A tryptophan lodged between an arginine and two consecutive prolines was the most distinctive residue of the site, set in a loop among helices rich in nonpolar side chains. The target was an HNHc domain containing protein from an uncultured Caudovirales phage, and the design was a 69-residue minibinder.

Target sequence: MKRTSFNDGEWTAAKFRSFVTGALRTATKRWPPKYKALKNAYIGRQTNEKTGKQAMHYRCAACDNEFVSNDVQVDHTSPAVDPAKGFVSWDVYVDRLFCEASNLQVLCLPCHKEKTAAEKLLRKKKL

Starting binder: SEEDELLELLRELQRQPRRGWRKRRKKKNGDDDDDDDDEDPESSEEWRRRAKRMIKKLIKALRRMEEEE

Predicted complex (target, then binder):
Amino acid sequence: MKRTSFNDGEWTAAKFRSFVTGALRTATKRWPPKYKALKNAYIGRQTNEKTGKQAMHYRCAACDNEFVSNDVQVDHTSPAVDPAKGFVSWDVYVDRLFCEASNLQVLCLPCHKEKTAAEKLLRKKKL
Amino acid sequence: SEEDELLELLRELQRQPRRGWRKRRKKKNGDDDDDDDDEDPESSEEWRRRAKRMIKKLIKALRRMEEEE
């Protein structure tokens, strides 16, 4: 039978899963393939419009506009949790979360937000 | 306990490679990203290997905890 409480009875299984997934997502911040994805999107040094100084710029895979590093994020092209299937297992989750650069792309903050919202809608639709 | 082992694994996995005191290098020539010097490649690869080992242990612990009873 599956265990239903954790942390000496203080956490439900859902709370425990959220705690573990949160910790794993934090661990990906310096996952080396993410730097490879940034290198693949790199277009050169250009003037940062906000500061007037030179900075590295990156191309957003969705809108093709150019942004400084603070205005982009590395995104899982196929998210760690498949919206259609939901959470399957820890093995599947970890394999998808710690993926190779071929499943990573660079998105500007607005496009990343749009993609995340679309994925959330797919989870609710359940085809 | 299995919970204590899991918590230790999670804490260790979240631990970032330390840059030591170098991380405070200031911008000197006016570029916005001058203090983003490269990771030590050996350190990054070692972190990746360590993370893979920790992830294996983590998955094994999670399976045991979820399959108890």

All structures and binding outcomes here were computed rather than measured. Each step modified the incumbent, the best design up to that point.

## Step 1: Two loop aspartates

D31A with D32Q left predicted affinity about where it was. The pair removed two negative charges from the binder's long acidic loop. Neither the start nor the variant could be placed reliably on the target, so there were no contacts to compare.

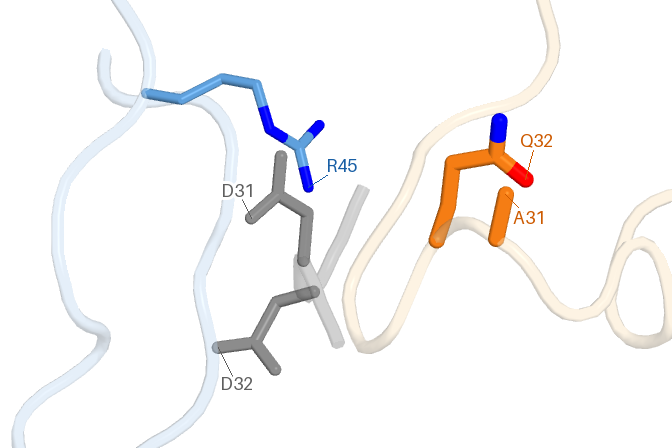
D31A and D32Q near target R45, with the old binder overlaid on the new pose; old side chains are gray, new ones orange and target residues blue. The close-ups each come from a single predicted structure, whose polar contacts are dashed; the description keeps to bonds found in a majority of the models.

## Step 2: Loop and C-terminal charges

The binder bearing D32E, E66R and E67D was predicted to stick worse than the incumbent. Two substitutions merely resized acidic loop residues, while E66R reversed a charge at the end of helix 3. Without a trustworthy pose, the cause stayed open.

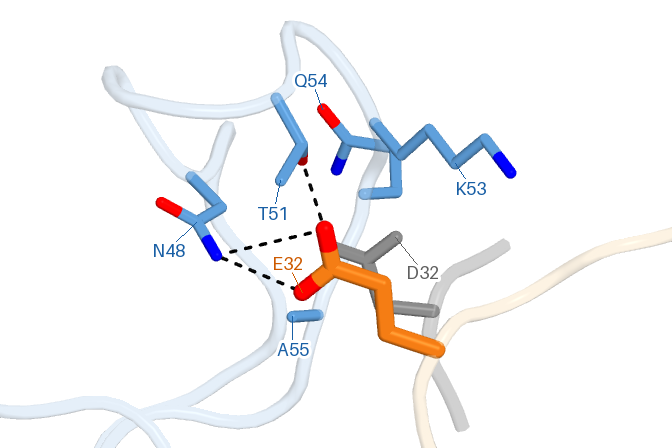
D32E beside target N48, T51, K53, Q54 and A55.

## Step 3: Helix 3 and the tail

Per the model, I55T, E66D and E68R together probably lowered affinity. Helix 3 lost a hydrophobic side chain and had an acid shortened, and a tail charge flipped. No dependable contacts distinguished these effects.

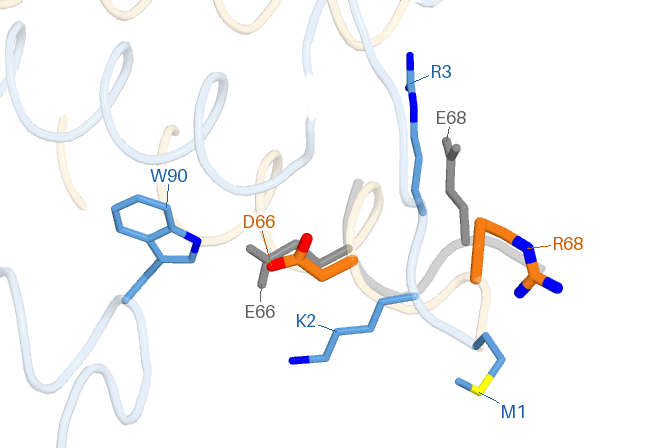
E66D and E68R with target M1, K2, R3 and W90.

## Step 4: Three acidic residues

With E3Q, D33H and E66R, modelled binding was looser. Helix 1, the long loop and helix 3 each gave up an acid, and the binder's placement remained unresolved.

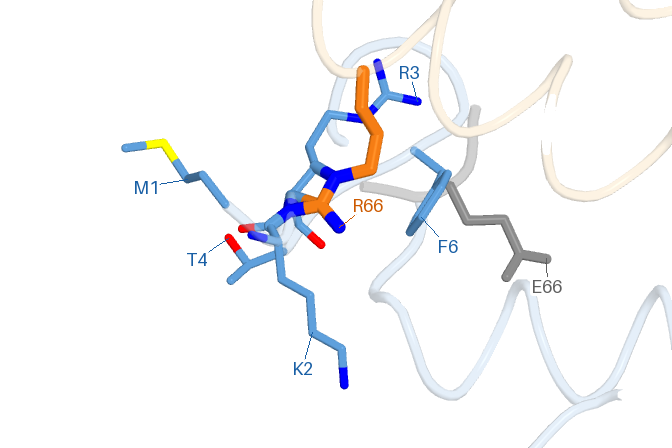
E66R near target M1 to T4 and F6, with the old binder overlaid on the new pose.

## Step 5: A tyrosine on helix 3

D32M, E39D and E66Y weakened predicted affinity, again without a settled pose. Every variant replacing the binder's E66 had now fared worse, which suggested that this glutamate mattered, although it was never changed alone.

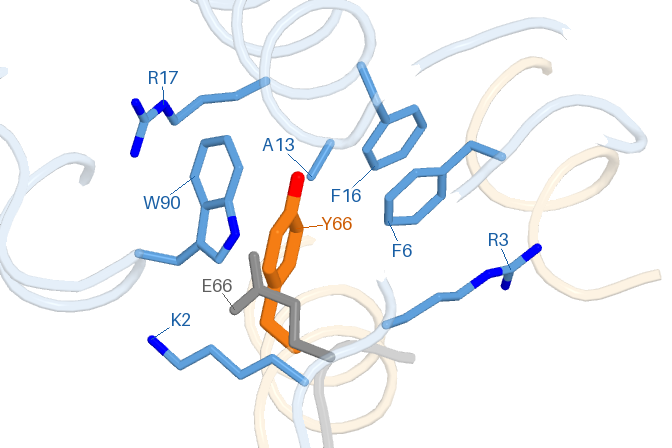
E66Y among target R3, F6, F16, R17 and W90.

## Step 6: A longer loop acid

Carrying only D32E, the binder was expected to hold about as well as the incumbent. The pose stayed uncertain, but the extra methylene seemed harmless, pointing to E66R, E67D or the combination for the loss in step 2.

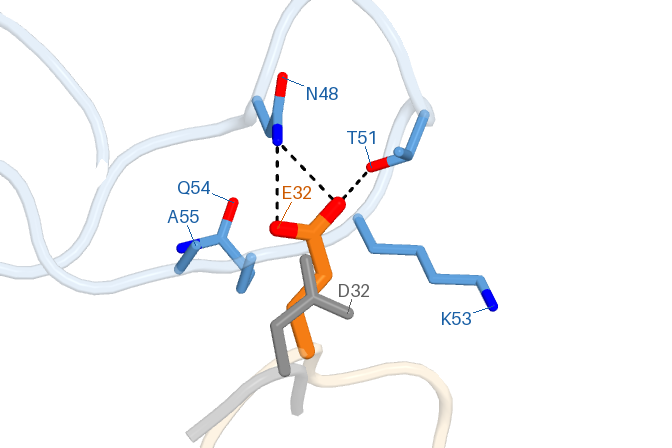
D32E with target N48, T51, K53, Q54 and A55.

## Step 7: A charge reversal and a tryptophan

In the model, D32K with W47D probably did little to affinity. Reversing a loop charge and stripping an aromatic ring from helix 3 were substantial changes, perhaps masked because neither design had a defined binding mode.

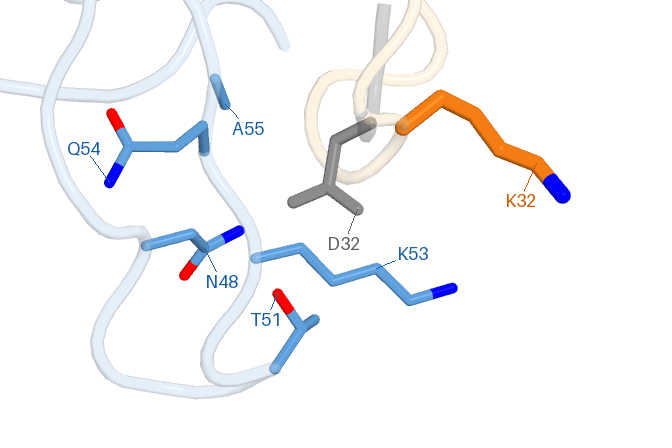
D32K near target N48, T51, K53, Q54 and A55.

## Step 8: Just past helix 1

With Q16Y, computed binding was much like the incumbent's. An aromatic ring in place of this loop glutamine still left the binder without a convincing placement.

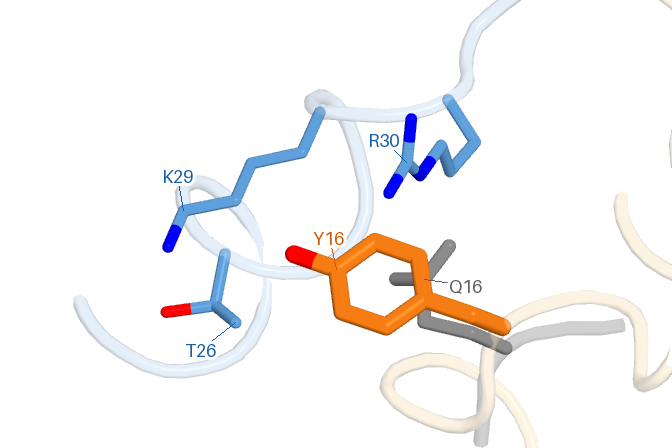
Q16Y alongside target T26, K29 and R30.

## Step 9: A proline in the loop

Q14D, D32P and D33S reduced predicted affinity. Helix 1 gained an acid near its end, while the loop lost charge and acquired a rigid proline. No reliable contacts explained the result, and the start remained the incumbent.

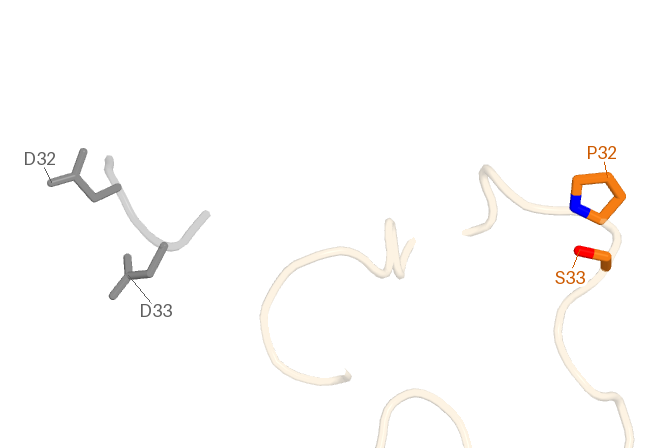
D32P and D33S, with the old binder overlaid on the new pose and no target residue near enough to draw.

## Step 10: Two helix 3 arginines

The binder bearing R48E and K63 in place of R63 (R63K) was predicted to stick better, and became the incumbent. A credible pose emerged, with E48 resting against target W31 and K63 forming a salt bridge to target D91. Removing a positive charge may have eased the approach to a fairly basic surface, but neither substitution was tested alone.

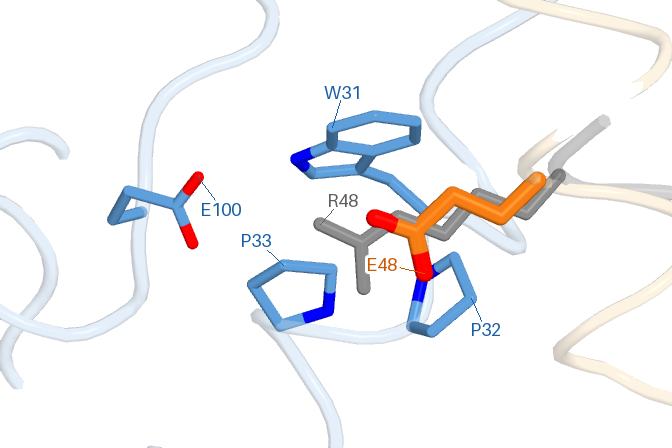
R48E with target W31, P32, P33 and E100.

## Step 11: The loop and the terminus

According to the model, D31N with E69A probably left affinity unaltered, and neither was kept. The binder's loop lost a glancing contact with target Q54. Its terminal glutamate had grazed target K2 and R3, whereas alanine lay against M1. Both positions looked peripheral.

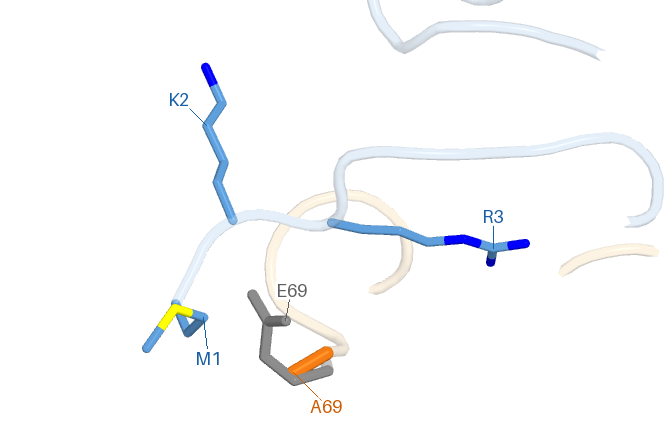
E69A beside target M1, K2 and R3.

## Step 12: Neighbours on helix 3

L62G with K63N gave looser predicted binding, and the pose became unreliable. L62 had nestled against target F16, V20 and W90, while K63 paired with target D91. Glycine offers no side chain and tends to destabilize helices, and asparagine cannot form a salt bridge, so either could have contributed.

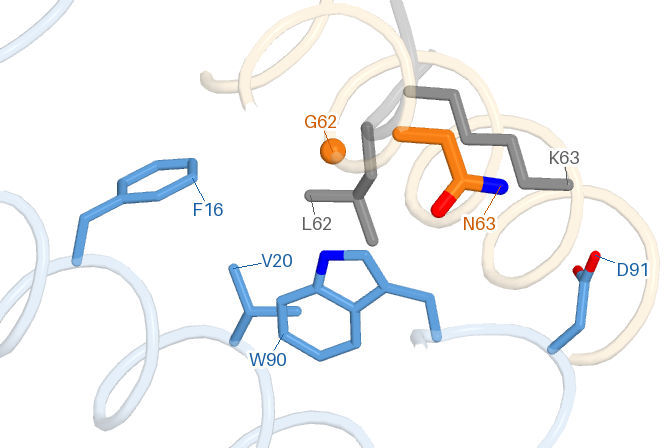
L62G and K63N with target F16, V20, W90 and D91.

## Step 13: A helix 2 aromatic

W21H left computed affinity essentially as it was, and the incumbent stayed. Neither ring made a persistent contact with the target, which plausibly explained the indifference.

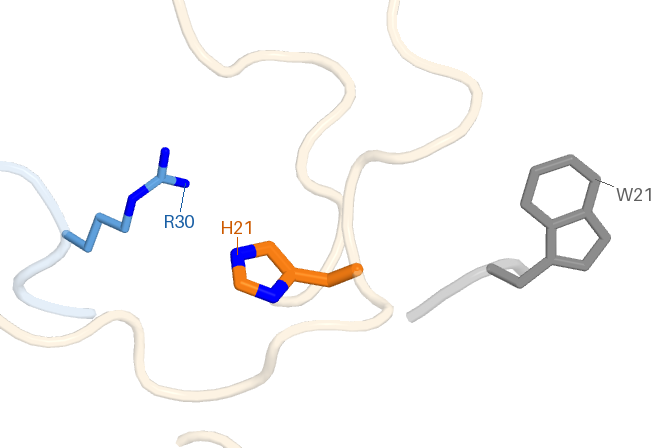
W21H near target R30, with the old binder overlaid on the new pose.

## Step 14: Loop acids and a leucine

The variant with D31E, D33S and L62N was expected to hold less well, and could no longer be placed with confidence. D31 had only brushed target Q54, and D33 had no lasting partner. The likelier cause was therefore L62N, which substituted a polar amide where leucine had met target F16, V20 and W90.

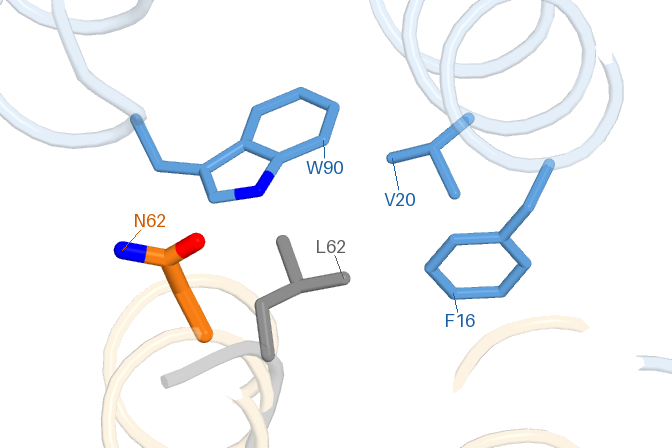
L62N with target F16, V20 and W90, the variant overlaid on the earlier pose.

## Step 15: A methionine on helix 1

Per the model, L6M probably boosted affinity by a large margin, and it was carried forward. Methionine lay against target F16, just as leucine had. The new contacts arose elsewhere: binder R15 made a backbone hydrogen bond to target R30, W47 settled against that same arginine, and E48 reached target P32. The flexible, unbranched side chain may have let both helices seat better. Here a single substitution could take the credit, although the mechanism remained an inference.

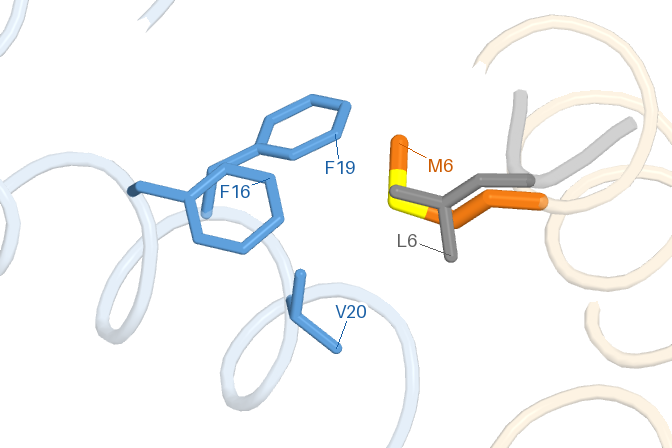
L6M with target F16, F19 and V20.

## Step 16: Along helix 3

With S44D, I55L and M65I, modelled binding was tighter, and all three entered the incumbent. D44 kept serine's contact with target P32 and added Y35. L55 covered target V94 and F98 as isoleucine had. I65 retained target F16, picked up F6 and made a backbone hydrogen bond to R3. Broader contact at both ends of the helix could account for the gain, but the individual contributions were not separated.

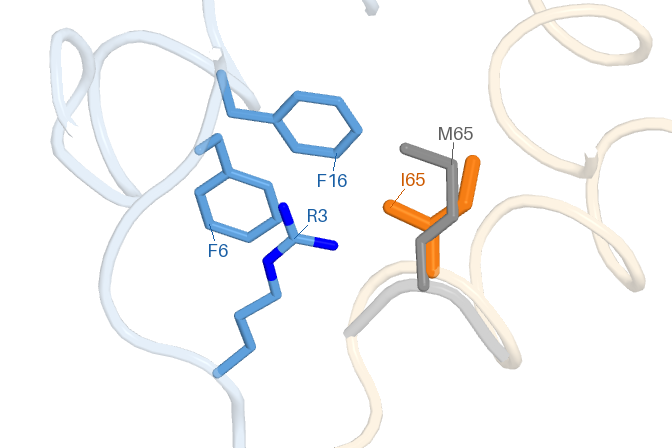
M65I among target R3, F6 and F16.

## Step 17: Aromatics and an isoleucine

W47Y, E48I and L62W sharply weakened predicted affinity and left no dependable pose. W47 had lain on target R30 and P32, and E48 on target W31, P32 and P33. Tryptophan may have been too bulky for L62's place against target F16, V20 and W90, though all three substitutions disturbed established contacts. Any relief of repulsion between E48 and target E100 did not compensate.

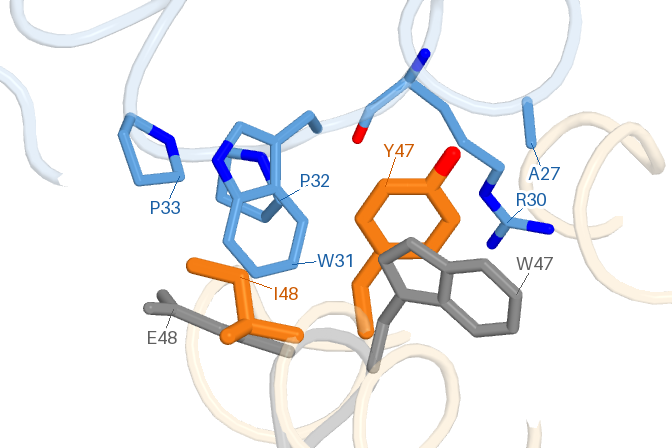
W47Y and E48I with target A27 and R30 to P33, the variant overlaid on the earlier pose.

## Step 18: Larger side chains on two helices

The binder bearing L7Y and K52R was predicted to stick about as well as the incumbent, which was retained. Tyrosine met target F19, as leucine had. Arginine preserved lysine's contact with target W31 and added a salt bridge to E100, but binder I65 lost its backbone hydrogen bond to target R3. Gain and loss may have cancelled.

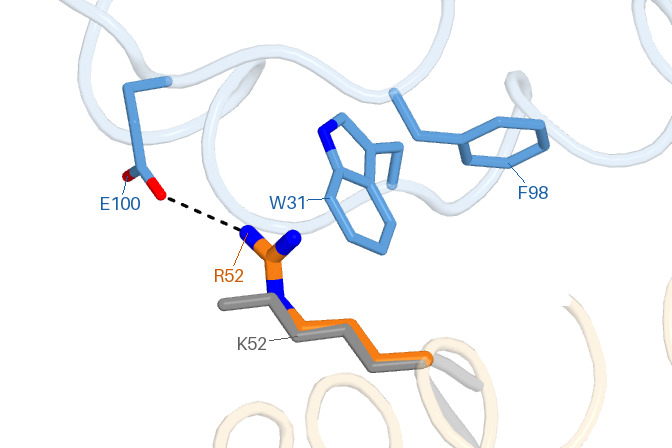
K52R with target W31, F98 and E100.

## Step 19: Three nonpolar positions

In the model, L10F, A51L and L62T probably lowered affinity severely, and the pose lost its definition. L10 had fitted against target A23 and L24, and A51 had only skimmed target W31, so larger residues risked crowding. Threonine offered target F16, V20 and W90 less nonpolar surface than leucine had. Any of these could have been responsible.

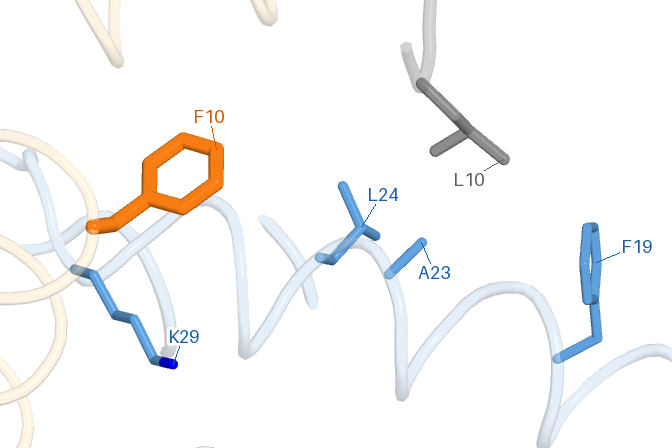
L10F with target F19, A23, L24 and K29, the variant overlaid on the earlier pose.

## The best design and the target's preferences

The design from step 16 was best overall, with far better predicted binding than the start and a confidently modelled interface. It carried L6M, S44D, R48E, I55L, R63K and M65I.

Final binder: SEEDEMLELLRELQRQPRRGWRKRRKKKNGDDDDDDDDEDPESDEEWERRAKRMLKKLIKALKRIEEEE

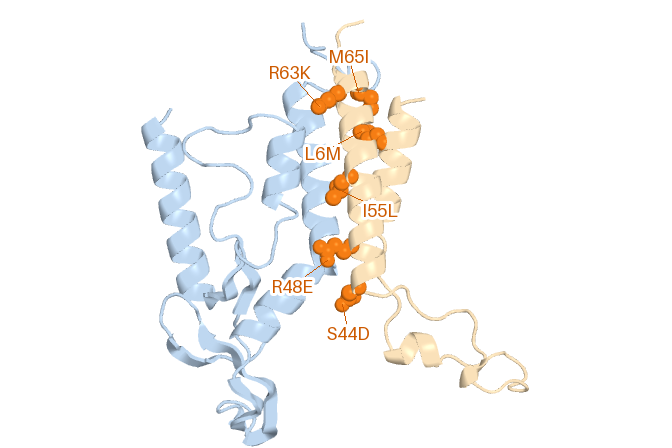
The final complex, with the target pale blue, the binder pale orange and side chains differing from the start as orange spheres.

The predictions favored two helices presenting mostly aliphatic side chains to the target's aromatic-rich face. On binder helix 1, that meant flexible M6 against target F16, L7 against F19, and L10 against A23 and L24. On helix 3, L55, L58, I59, L62 and I65 covered a target surface running from F98 and V94 through L24, V20 and W90 to F16 and F6.

Around that core, the favored design paired binder E3 with target R3 and binder K63 with target D91. Its E66 hydrogen-bonded to target W90 and, backbone to backbone, to R3. At the other end, binder R15, D44, W47, E48 and K52 engaged the target's stretch from R30 to Y35.

The predictions disfavored every variant that made binder L62 tiny, polar or bulky, or that replaced E66, though always alongside other substitutions. Changes to the acidic loop and helix 2 brought no evident benefit. On balance, they favored keeping leucine at 62, glutamate at 66 and methionine at 6, with conservative adjustments to the shape of the surrounding hydrophobic side chains.